Engineer: The target is an Xcc1710-like domain-containing protein from Maricaulaceae: MPPRAPAYQVPPIDAFGDGGFRIGGVRHEGAIALVDGAVRAWPVGEDPKALAVSDFETFLNPDDKPDVVVLGLGAKVVHPPAAVRQAFLDAGVGLEALDTPAACRVYNILAGEARRVWAALIAV

The starting nanobody, numbered sequentially along its chain, is: EVQLVESGGGLVQAGGSLRLSCVASGITSNLEGMAWYRQPPGNERDWVATIFRDRIGYADSVKGRFTVSRDNAKNTLYLQMNSLEPEDTATYYCWDILRDIWGQGTLVTVSS

A model of the two together, with the target as the first chain:
């Protein structure tokens, strides 16, 4: 069977672990944001409980926002702060908050569906 | 421990239909992210369909012929396969994306 037709508009996450990610064959250290396939450093700490709405300004810009953000909150399943969840609701941007391994799997599935999906991932 | 068990496979003639089931046991919450993959004889495992929350996606090769659905009350994922072709012959696996758990597979053989 030939490779799946390019339903992906953006590179998938190839690997994660050891404090970073591999995307499109390129290694990135620390927490990252994925914005229309572009990898950016995401300057947050490792503690998901310390996340604030200001950490998500890129994702909640009313002039340019995705359909959904996949949020990877580290090694364990945790809830993001309530203020963050509320900000995404208010902005009309879907939020899938998961442990980082699950977030990577979900991101790849959703990106394969040609939807506008971004990600914010704490490294594990 | 969560386990996935596929069933409903078998031998069918081209043009026929089958419905596969994937029953999850040991689960305490809904089946929120599930997928079907298939492995044709001698080949790698290929994506078939995904259902995640309210989103459904299909591989181009099965669009219009296959339908994925789930029944959370029964903890069951379904794959309705219509207009089957010999190229659909494979072992079909269900995958719980969030838990990263695979079933053992069910064989579908489509004869010409």

Analyst: All structures and binding outcomes here are computer predictions, not measurements.

Engineer: What does Ile97Pro do? The binder's Ile97, in CDR3, lies against target Arg105 and hydrogen-bonds to it through the backbone.

Analyst: The modelled interaction gets much weaker, and no reliable pose emerges. Proline lacks an amide hydrogen and restricts the backbone, so it probably disrupts that bond or the loop's shape.

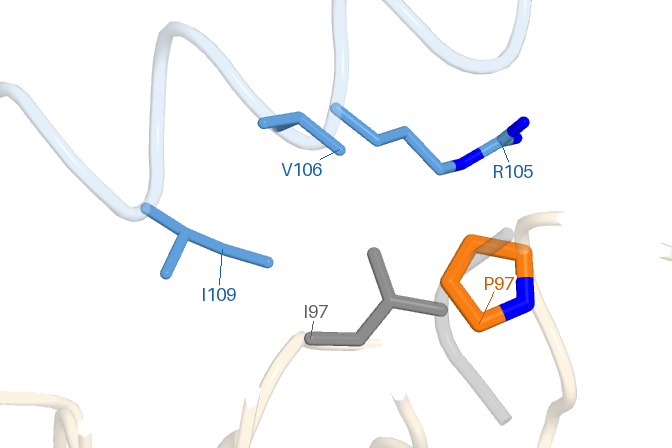
Ile97Pro beside target Arg105, Val106 and Ile109, with the old side chain gray, the new one orange and target residues blue. The close-ups each come from a single predicted structure, whose polar contacts are dashed; the discussion ignores those that don't recur across predictions.

Engineer: And Arg55Tyr, in CDR2? The arginine forms a salt bridge with target Glu96 but sits near target Arg115.

Analyst: The modelled interaction strengthens, making this design the parent. Tyr55 contacts target Leu110 and Glu113, hydrogen-bonding to the glutamate. Removing charge repulsion and adding an aromatic surface likely outweigh the lost salt bridge.

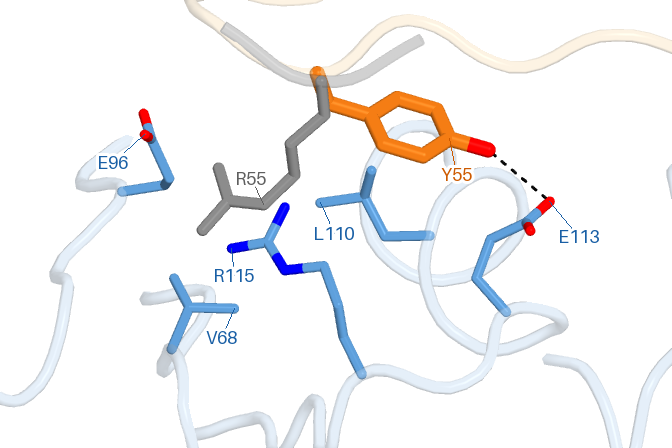
Arg55Tyr with target Glu96, Leu110, Glu113 and Arg115.

Engineer: What if Tyr55Asn replaces that ring, which touches target Leu110 and Glu113?

Analyst: That weakens the modelled interaction. The binder docks differently, and Asn55 touches only Glu113. Asparagine may be too small and polar to cover the leucine.

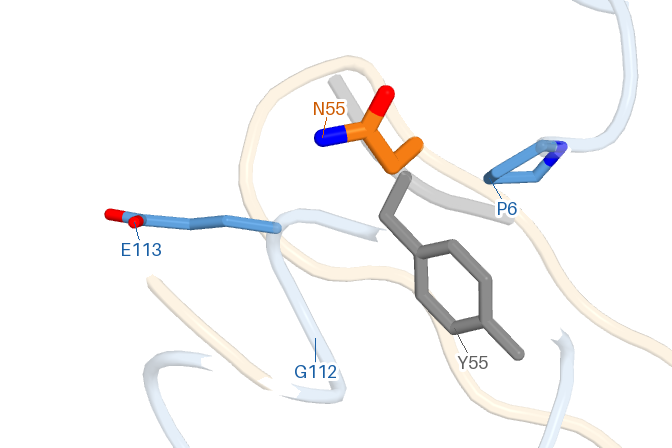
Tyr55Asn near target Pro6, Gly112 and Glu113, with the old binder overlaid on the new pose.

Engineer: Take Arg53Tyr with Tyr55His, both in CDR2. Arg53 pairs with target Glu96, while Tyr55 meets target Leu110 and Glu113.

Analyst: Together they leave the modelled interaction far weaker, with no dependable pose. Losing the salt bridge is a plausible cause, but the two substitutions cannot be separated here.

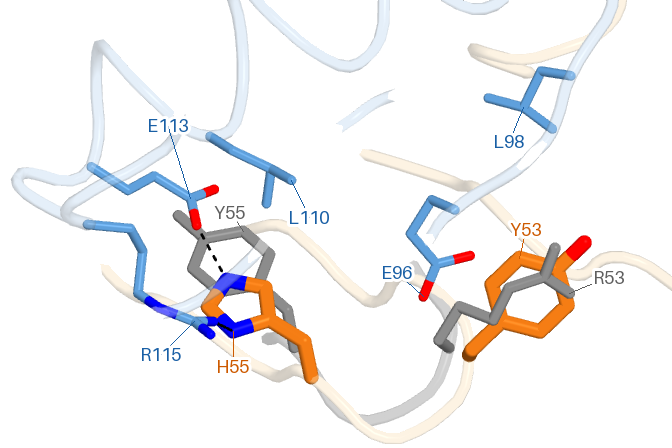
Arg53Tyr and Tyr55His with target Glu96, Leu98, Leu110, Glu113 and Arg115.

Engineer: How about Leu98Ile with Arg99Ile, in CDR3? The binder's Leu98 touches the target's own Leu98 and makes a backbone hydrogen bond to target Arg105, which Arg99 only grazes.

Analyst: The modelled interaction gets stronger, and both substitutions carry into the new parent. Ile98 keeps the backbone bond, and Ile99 still just brushes Arg105. Binder Phe52 and Arg53 now reach target Leu98, and Arg53 hydrogen-bonds to the backbone of target Ala97, although Tyr55 loses its packing against Glu113. The pair may help CDR2 settle differently, but neither can take the credit alone.

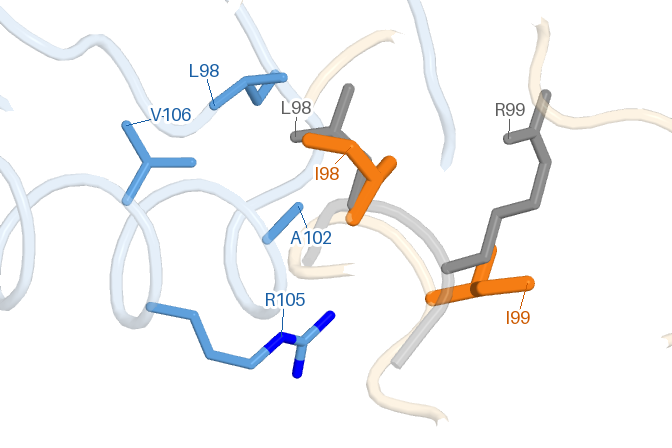
Leu98Ile and Arg99Ile with target Leu98, Ala102, Arg105 and Val106.

Engineer: What about Arg53Met? That arginine now engages the target's Glu96, Ala97 backbone and Leu98.

Analyst: A much weaker modelled interaction results. Met53 touches Glu96 but cannot form a salt bridge. Binder Tyr55 loses its own hydrogen bond to Glu96, Phe52 leaves target Leu98, and binder Glu32 ends up near the like-charged Glu96. The arginine appears to organize this whole patch.

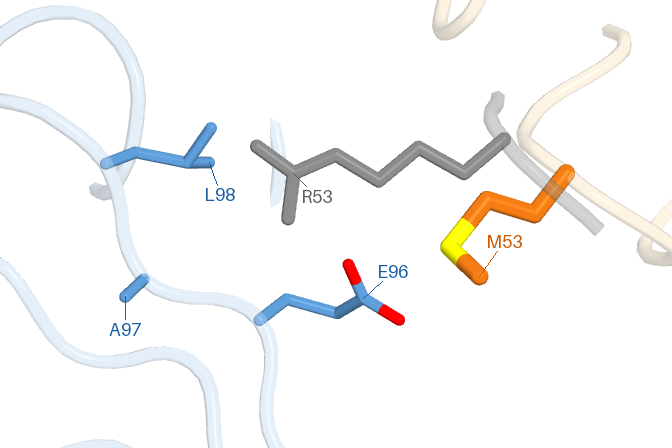
Arg53Met with target Glu96, Ala97 and Leu98.

Engineer: Does Ile99Thr matter, given that Ile99 only skims target Arg105?

Analyst: Yes, the modelled interaction weakens. Threonine skims Arg105 too, but binder Phe52 and Arg53 lose target Leu98, and the bond to Ala97 disappears. Those contacts arrived with the isoleucine pair, suggesting that Ile99 supports them indirectly.

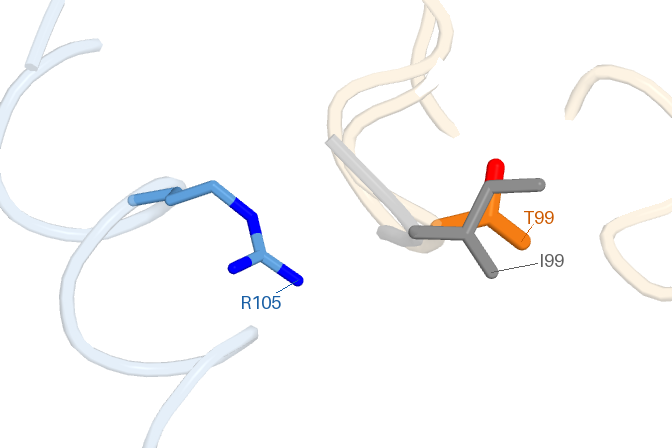
Ile99Thr beside target Arg105.

Engineer: Consider Phe52Asp in CDR2 with Trp95Leu in CDR3. Phe52 rests on target Glu96, Leu98, Val106 and Leu110, and Trp95 on target Pro2, Arg105 and Ile109.

Analyst: The modelled interaction becomes far weaker, and the binder has no convincing placement. Aspartate would put a negative charge among hydrophobic residues and beside Glu96, while leucine covers less than tryptophan. Either or both could be responsible.

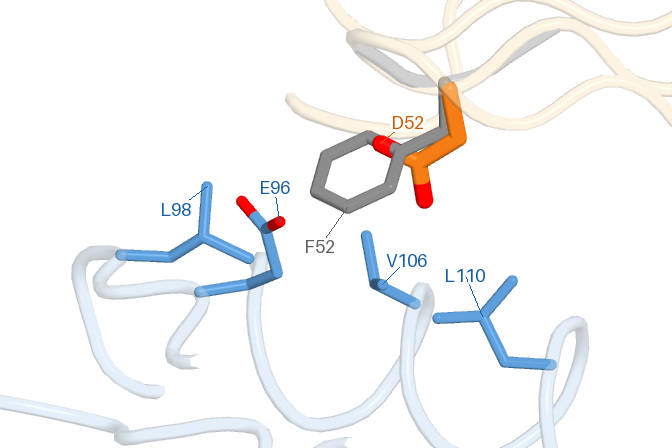
Phe52Asp overlaid on the earlier pose, with target Glu96, Leu98, Val106 and Leu110.

Engineer: And Ile98Tyr? The binder's Ile98 holds target Arg105 through its backbone.

Analyst: This greatly weakens the modelled interaction, leaving no trustworthy pose. Leucine and isoleucine both fit here, so the larger ring may crowd the site and dislodge that bond.

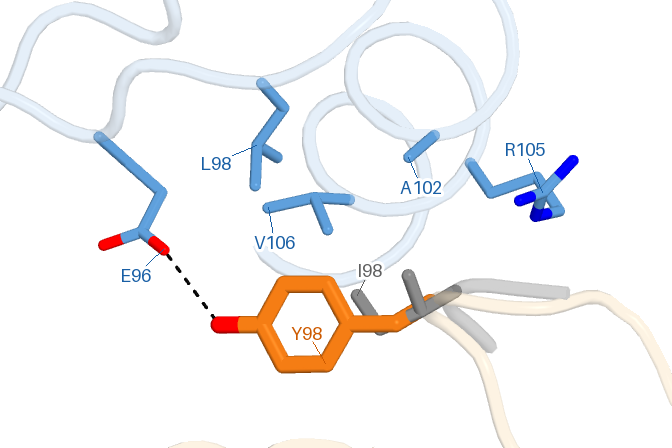
Ile98Tyr with target Glu96, Leu98, Ala102, Arg105 and Val106.

Engineer: What does Arg53Leu do to the arginine's hold on target Glu96, Ala97 and Leu98?

Analyst: The modelled interaction is much weaker. Like methionine, leucine merely touches Glu96, with the same losses at binder Phe52 and Tyr55 and the same approach of Glu32. Hydrophobic bulk seems no replacement for arginine's charge and hydrogen bonding.

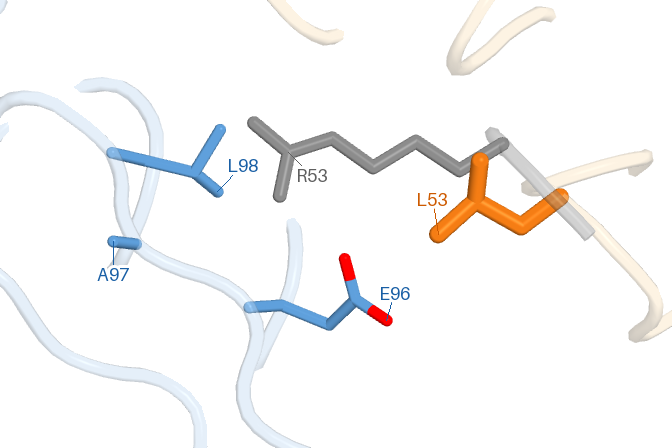
Arg53Leu with target Glu96, Ala97 and Leu98.

Engineer: How does Thr50Leu fare? This CDR2 threonine touches target Ile109 and hydrogen-bonds to target Glu113.

Analyst: It strengthens the modelled interaction and becomes the parent. Leu50 gives up the hydrogen bond but nestles against Ile109 and target Leu110, which binder Phe52 no longer touches. Binder Trp47, in the framework, and Ile97 also gain contact with Ile109. Fuller burial of this hydrophobic helix face probably explains the gain.

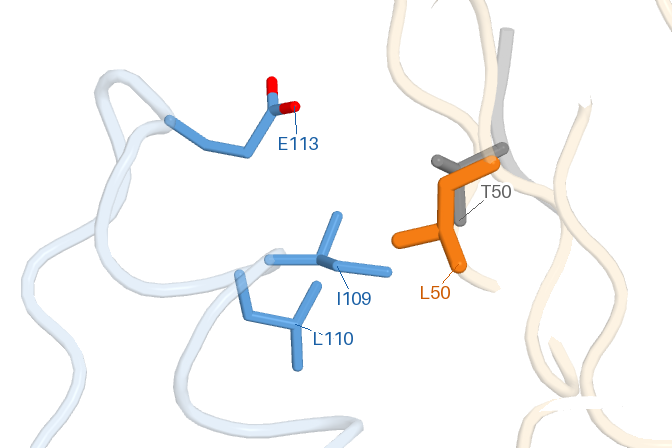
Thr50Leu with target Ile109, Leu110 and Glu113.

Engineer: What about Gly57Val, where CDR2 makes only glancing contact with target Glu113?

Analyst: The modelled interaction is essentially unchanged, so the parent stays. Val57 leans against Glu113, while binder Trp95 loses target Ile109. The gain and loss may cancel.

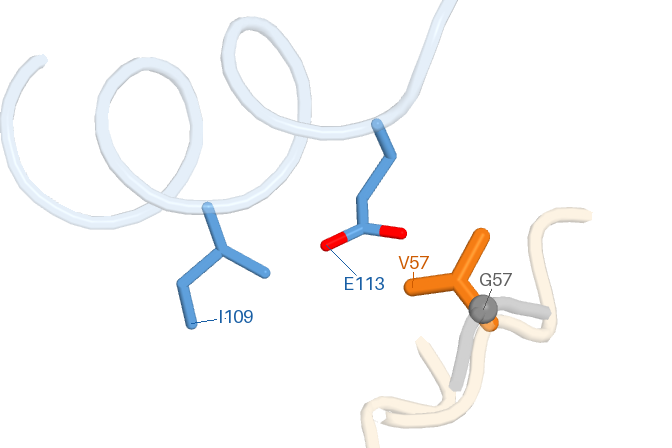
Gly57Val with target Ile109 and Glu113.

Engineer: Suppose Ile99Asp comes with Asp100Glu in CDR3. Ile99 brushes target Arg105, and Asp100 forms a salt bridge with it.

Analyst: The modelled interaction weakens sharply. Glu100 keeps the salt bridge, and Asp99 makes no lasting target contact. Binder Tyr55 even gains contact with target Val68, and binder Ile56 a backbone bond to target Arg115, so the contacts do not explain the drop. A polar residue at 99 would echo the threonine result, but the longer glutamate could also contribute.

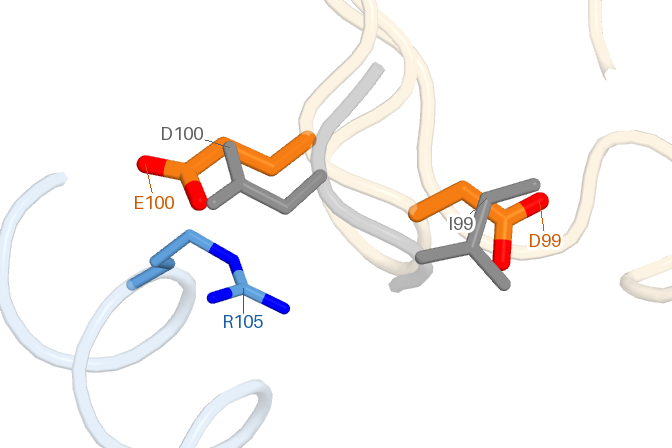
Ile99Asp and Asp100Glu beside target Arg105.

Engineer: And Asp54Lys, at a CDR2 position with no consistent target contact?

Analyst: The modelled interaction stays about level, and the substitution is not kept. Lys54 only grazes target Glu96, apparently too loosely for the opposite charges to help.

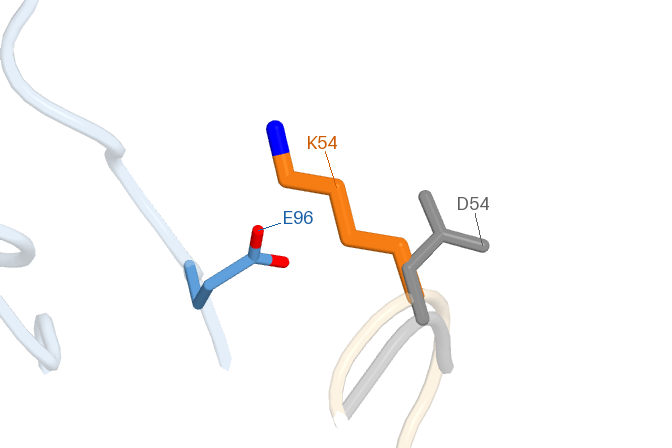
Asp54Lys beside target Glu96.

Engineer: What happens with Asp100Leu? The aspartate lies against target Arg105 and pairs with its charge.

Analyst: The modelled interaction gets far weaker, and no credible pose remains. Leucine is similar in size but uncharged, which points to the salt bridge as an anchor.

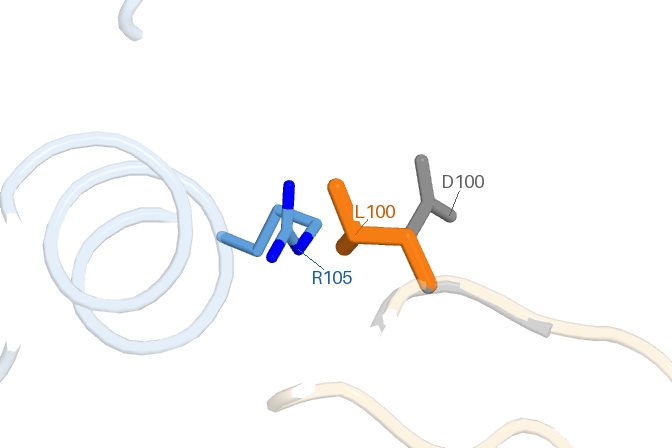
Asp100Leu overlaid on the earlier pose, beside target Arg105.

Engineer: How about Gly57Val with Ile98Leu? Gly57 skims target Glu113, while binder Ile98 touches target Ala102 and bonds to Arg105 through its backbone.

Analyst: There is no appreciable change in the modelled interaction, and the parent stands. Val57 again meets Glu113 as Trp95 loses Ile109. Binder Leu98 keeps the backbone bond but loses Ala102. Since Gly57Val alone is neutral, leucine and isoleucine look about equally suitable at 98, hinting that Arg99Ile mattered more in the earlier pair.

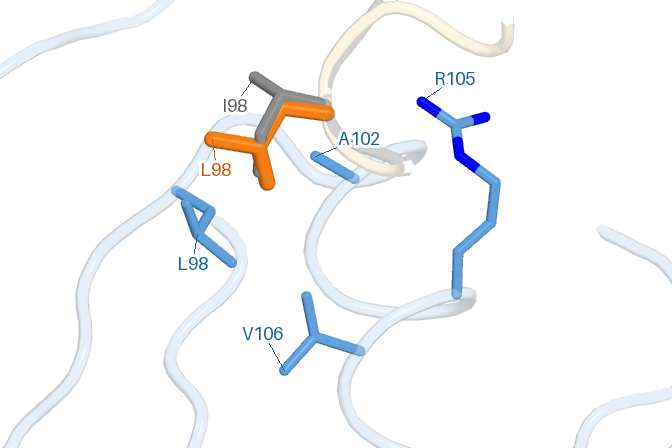
Ile98Leu with target Leu98, Ala102, Arg105 and Val106.

Engineer: Which design is best overall?

Analyst: The one carrying Thr50Leu, Arg55Tyr, Leu98Ile and Arg99Ile. Its modelled interaction is far stronger than the starting design's, and its interface is confidently predicted. Its sequence is: EVQLVESGGGLVQAGGSLRLSCVASGITSNLEGMAWYRQPPGNERDWVALIFRDYIGYADSVKGRFTVSRDNAKNTLYLQMNSLEPEDTATYYCWDIIIDIWGQGTLVTVSS

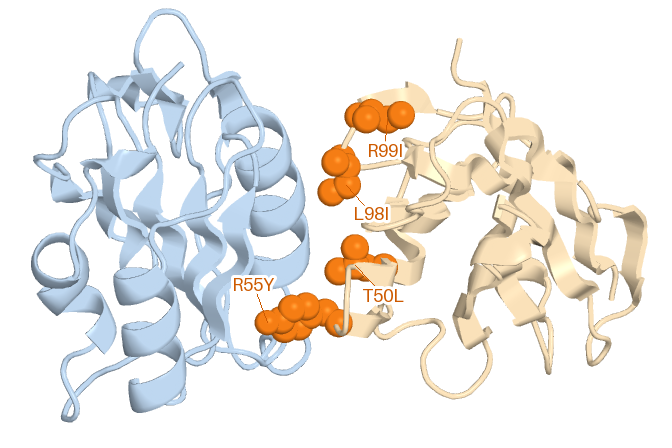
The final complex, with the target pale blue, the binder pale orange and side chains that differ from the start as orange spheres.

Engineer: So what does this target want from a binder?

Analyst: The predictions favor hydrophobic cover between two charged anchors. Binder Arg53 pairs with target Glu96, and binder Asp100 with target Arg105, which the backbone at binder positions 97 and 98 also holds. Between them, binder Trp47, Leu50, Phe52, Trp95 and Ile97 cover the target's Leu98, Val106, Ile109 and Leu110.

They also favor tyrosine at binder position 55, which ends up hydrogen-bonded to Glu96 and resting against Arg115, along with leucine or isoleucine at 98 and isoleucine at 99. Positions 54 and 57 tolerate the substitutions tried, without benefit.

The predictions argue against neutralizing either anchor, proline at 97, a bulky ring at 98, small polar residues at 55 or 99, and replacing the aromatics at 52 and 95 together.